The target was an archaeal translation elongation factor EFTu-like domain-containing protein.

Target sequence: MGEFLIQSPFADGDEMVLQGIVQSGTVYIGTRLKLIGVEAAVISIEQFNKKISSASQGMNVGLRIKRVKDAEHLSDKIVEF

Starting antibody Fv, numbered sequentially along each chain: VH: QVQLQQSRAELARPGASVKMSCKASGYTSTWSDMQWVKQRPGQALEWIGYIFPGNGYAKNNQKFKDKATLTADKSSSTAYMQLSSLTSDDSAVYYCARGSSEREYWGQGTTLTVSS VL: DIVLTQSPAILSVTPGDSVSLSCRASQSINEALHWYQQRSHESPRLLITYTSDLLSGIPSRFSGNGSGTDFTLNINSVETEDFGMYFCQQDFDGRYTFGGGTKLEIK

All structures and binding outcomes here came from computation rather than experiment.

The first candidate carried light D93E, lengthening an acidic side chain in CDR-L3. The aspartate's contacts were unknown because the starting design could not be placed reliably on the target. Following this mutation, the binder was predicted to bind more weakly. Its placement remained uncertain.

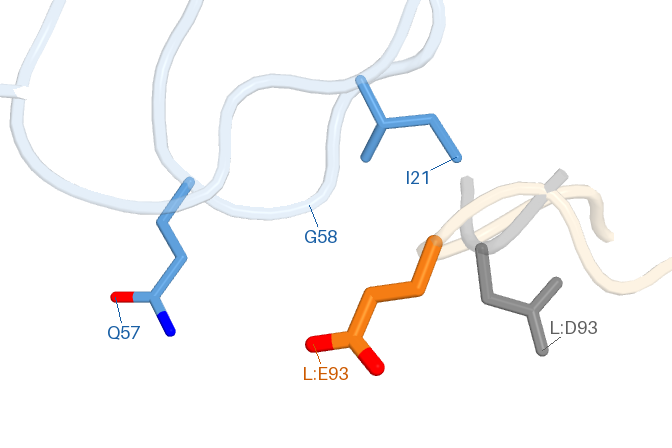
Light D93E near target I21, Q57 and G58, with the old side chain overlaid in gray, the new one in orange and target residues in blue. Only one of the repeated predictions is pictured each time, with dashes for its possible hydrogen bonds; the text counts only contacts that most of the models share.

Light F92N exchanged the neighboring aromatic ring, also without known partners, for a small amide. It was expected to weaken binding relative to the start. No dependable structure emerged to explain why.

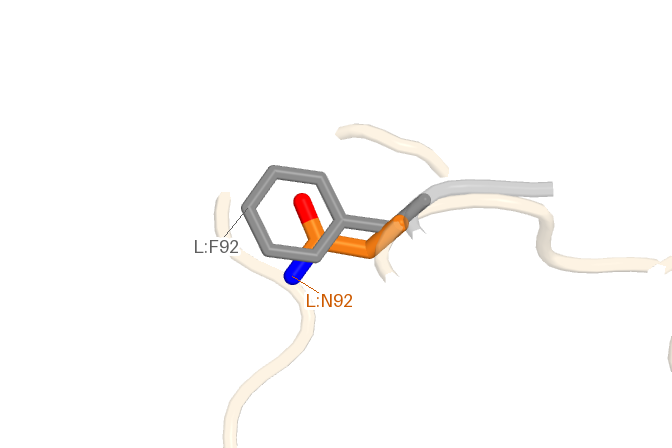
Light F92N, with no target residue close enough to draw.

Light Y50F removed the hydroxyl from a CDR-L2 tyrosine whose contacts were likewise undefined. The computed outcome was a less stable complex, again of uncertain geometry.

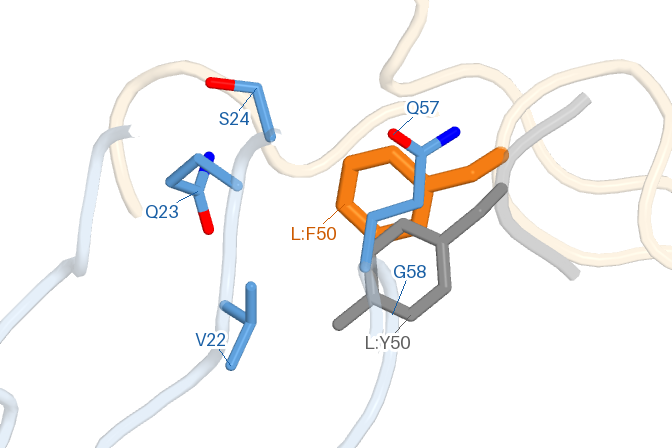
Light Y50F near target V22, Q23, S24, Q57 and G58.

Heavy W31G stripped CDR-H1 of a bulky indole with no assigned contacts. All told, this variant bound more weakly in the model, and its orientation stayed unresolved.

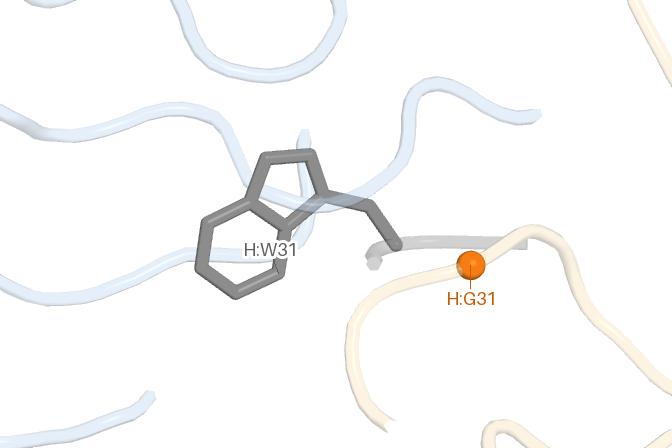
Heavy W31G, with no target residue within drawing range.

Heavy S101E put a carboxylate in CDR-H3, replacing a serine of unknown role. Predicted affinity probably sank below that of the start, with no trustworthy contacts to interpret.

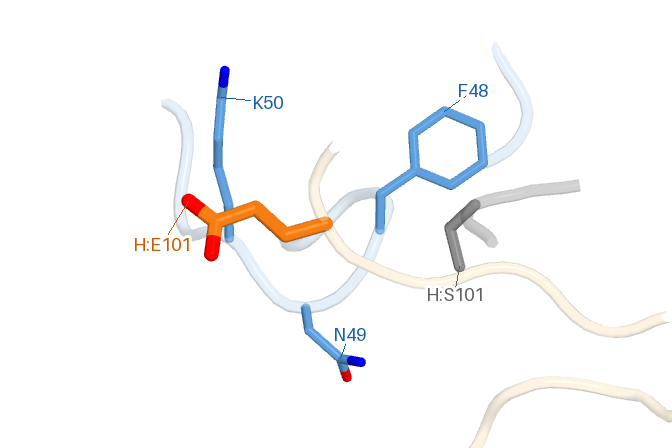
Heavy S101E near target F48, N49 and K50.

Heavy Y57D traded a CDR-H2 tyrosine, its partners undetermined, for a short acid. Following this mutation, modelled binding was weaker and the placement still doubtful. The start remained the best design so far.

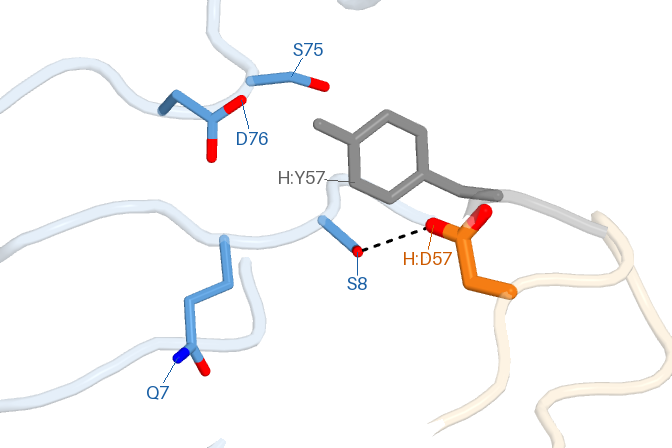
Heavy Y57D near target Q7, S8, S75 and D76.

Heavy W31Y replaced the unplaced CDR-H1 indole with a phenol. It was expected to improve binding and was carried forward. The complex now had a credible structure, with heavy Y31 lying against target strand residues F10, V17 and Q19. Since glycine had fared worse than tryptophan, merely removing bulk seemed insufficient; a single ring probably fitted this partly hydrophobic patch.

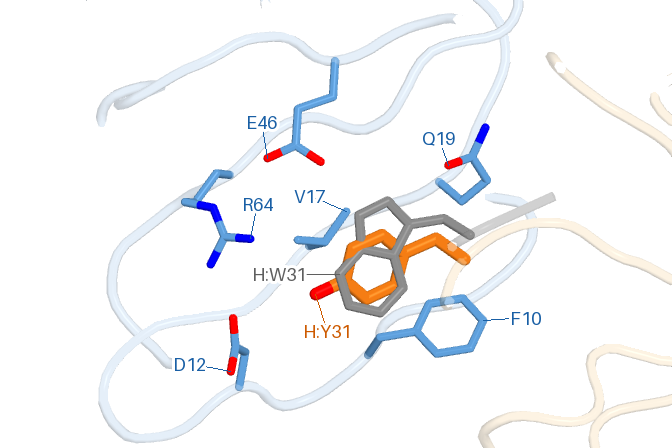
Heavy W31Y near target F10, V17, Q19 and E46.

Heavy F52M substituted a flexible thioether for the CDR-H2 ring that rested on target Q7, S8, F10 and Q19. The computed outcome was a complex far less stable than that of the best design so far. The binder lost its defined placement, suggesting that a flat, rigid side chain helped seat it on these strands.

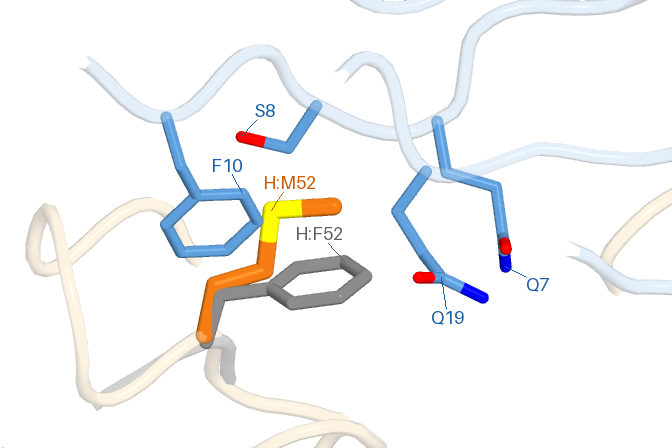
Heavy F52M, overlaid on the earlier pose, near target Q7, S8, F10 and Q19.

Heavy Y31S kept a hydroxyl but removed the ring covering target F10, V17 and Q19. All told, the variant was predicted to bind far more weakly. It could no longer be positioned reliably, supporting the inference that tyrosine's ring mattered here.

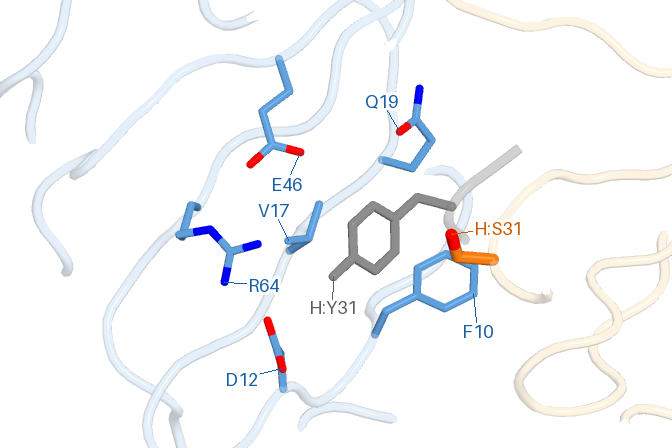
Heavy Y31S, overlaid on the earlier pose, near target F10, V17, Q19 and E46.

Light D93F placed an aromatic ring where aspartate only grazed target L5. Predicted affinity probably rose far above that of the best design so far, and the mutation was kept. Light F93 packed against target Q23, Q57 and G58, and its backbone hydrogen-bonded to that of G58. The binder also shifted. Heavy Y50 gained a hydrogen bond to target Q7, and heavy N55 left target F10 and the P9 backbone to bond with target S75 and the Q7 backbone. Heavy Y57 lost its packing on target S75. A ring probably covered the surface around target G58 better than aspartate or the earlier glutamate, both costly to desolvate, although the rearrangement may have supplied part of the gain.

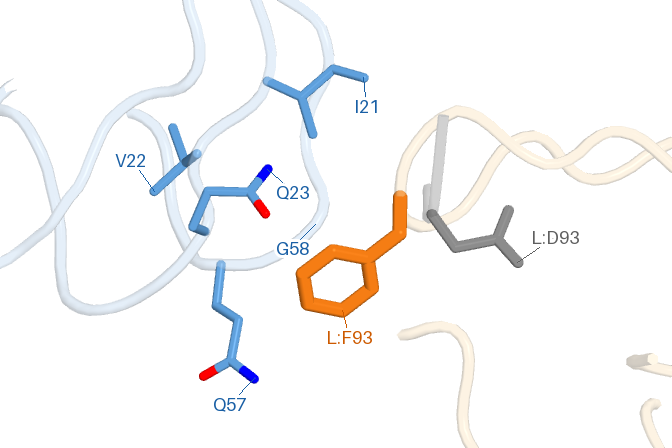
Light D93F, with the old binder overlaid on the new pose, near target Q23, Q57 and G58.

Heavy F52Y added a hydroxyl to the ring contacting target Q7, S8, F10 and Q19. Following this mutation, the binder was predicted to bind more strongly and became the best design so far. Heavy Y52 hydrogen-bonded to target Q7 and still lay against Q7, S8 and Q19, though no longer F10. Heavy Y31 also gained a hydrogen bond to target E46. Unlike methionine, tyrosine apparently preserved the flat shape while satisfying a polar neighbor.

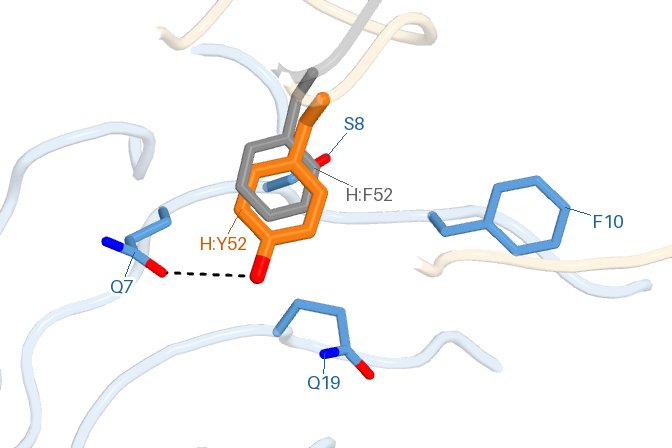
Heavy F52Y near target Q7, S8, F10 and Q19.

Heavy S100T added a methyl group to a CDR-H3 serine that brushed target N49. It was expected to weaken binding greatly. The threonine only skimmed target F48. Elsewhere, heavy Y50 gained packing on target Q7, but the light D91 backbone lost its hydrogen bond to target N60. Branching may have disturbed the neighboring loops, though the local contacts did not explain so large a penalty.

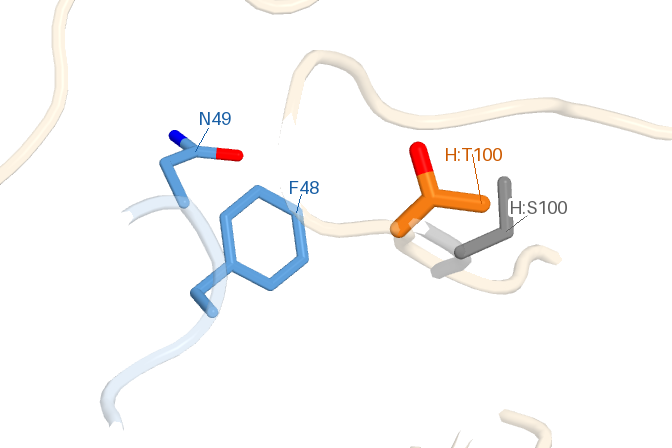
Heavy S100T near target F48 and N49.

Light D53T removed the CDR-L2 charge that formed a salt bridge with target K50. The computed outcome was a complex of about the same stability, and aspartate was retained. Threonine packed against the lysine instead. Either this compensated, or the salt bridge contributed little, as is common where water competes for charges.

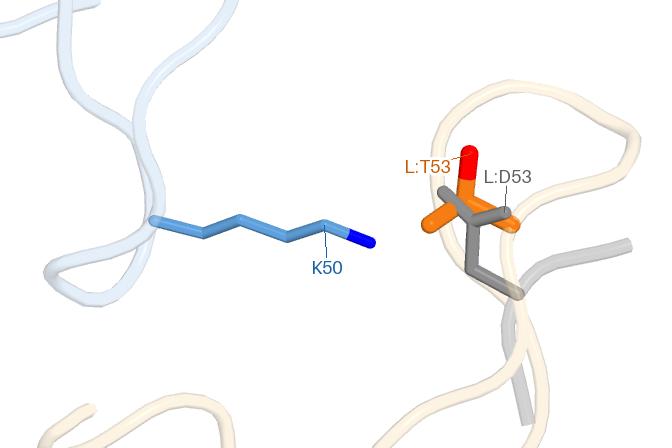
Light D53T beside target K50.

Light A32Q extended a CDR-L1 alanine that had no persistent target contact. All told, the variant bound more strongly in the model and was carried forward. Glutamine hydrogen-bonded to the backbone of target G58 and lay against target M59, while light N30 gained a hydrogen bond to the target Q57 backbone. The longer amide probably bridged a gap that alanine could not span.

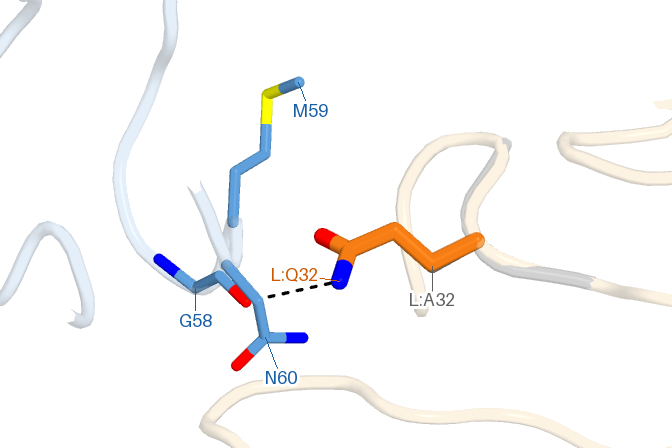
Light A32Q near target G58, M59 and N60.

Heavy G99P constrained CDR-H3 at a glycine in light contact with target F48. Predicted affinity probably fell below that of the best design so far. Proline made no lasting target contact. Hydrogen bonds appeared from heavy Y57 to target D76 and from light Q32 to the target M59 backbone, but light N30 lost its bond to target Q57. Light H34 replaced light L55 against target F48. The stiffer backbone may have forced a poorer overall fit despite the new contacts.

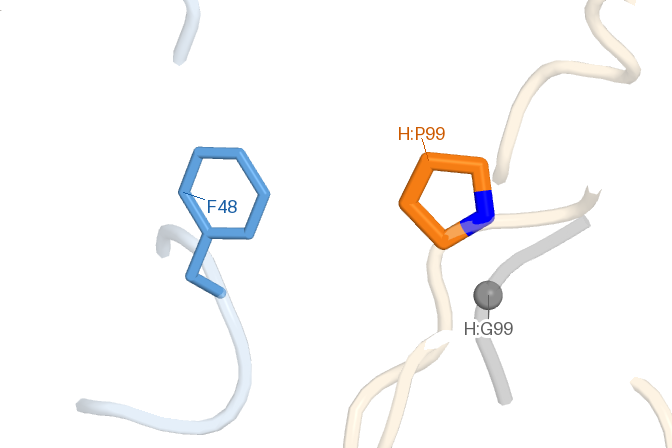
Heavy G99P near target F48.

Heavy S29D introduced a charge at a CDR-H1 serine with no consistent target partner. Following this mutation, predicted binding was about as strong as before, and serine stayed. The aspartate scarcely reached target N49 and was probably too peripheral to matter.

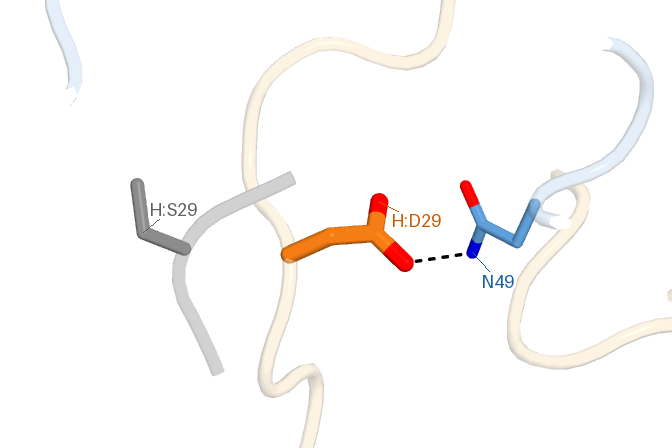
Heavy S29D, with the old binder overlaid on the new pose, near target N49.

The best design overall combined heavy W31Y and F52Y with light A32Q and D93F. Its interface was modelled with confidence, and it was predicted to bind far better than the start.

Final sequence: VH: QVQLQQSRAELARPGASVKMSCKASGYTSTYSDMQWVKQRPGQALEWIGYIYPGNGYAKNNQKFKDKATLTADKSSSTAYMQLSSLTSDDSAVYYCARGSSEREYWGQGTTLTVSS VL: DIVLTQSPAILSVTPGDSVSLSCRASQSINEQLHWYQQRSHESPRLLITYTSDLLSGIPSRFSGNGSGTDFTLNINSVETEDFGMYFCQQDFFGRYTFGGGTKLEIK

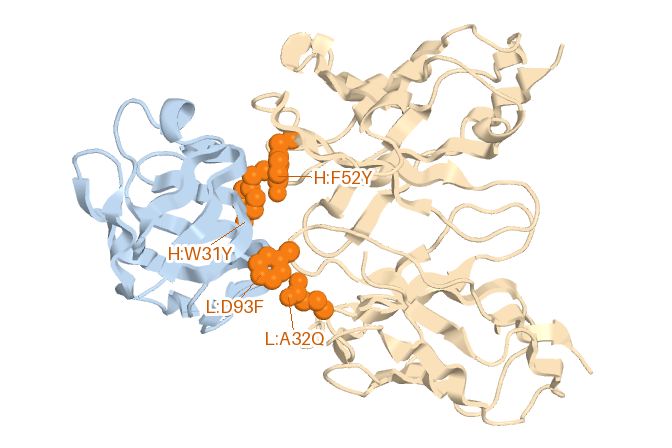
The final complex, with the target in pale blue, the binder in pale orange and side chains that differ from the start as orange spheres.

Against this target, the predictions favored aromatic rings laid across its strands, with hydrogen bonds around them. Tyrosine suited heavy 31, covering target F10, V17 and Q19 while reaching E46, and heavy 52, where it joined heavy Y50, N55 and Y57 around target Q7. The target's Q57 to N60 stretch favored phenylalanine at light 93 and a long amide at light 32, supported by hydrogen bonds from light N30, D91 and G94. Light L46, T49 and L55 cradled the target's loop residue F48, whereas the salt bridge from light 53 appeared dispensable. The predictions argued against removing the rings at heavy 31 and 52, leaving an acid at light 93, or replacing the small residues of CDR-H3 with proline at heavy 99 or threonine at heavy 100.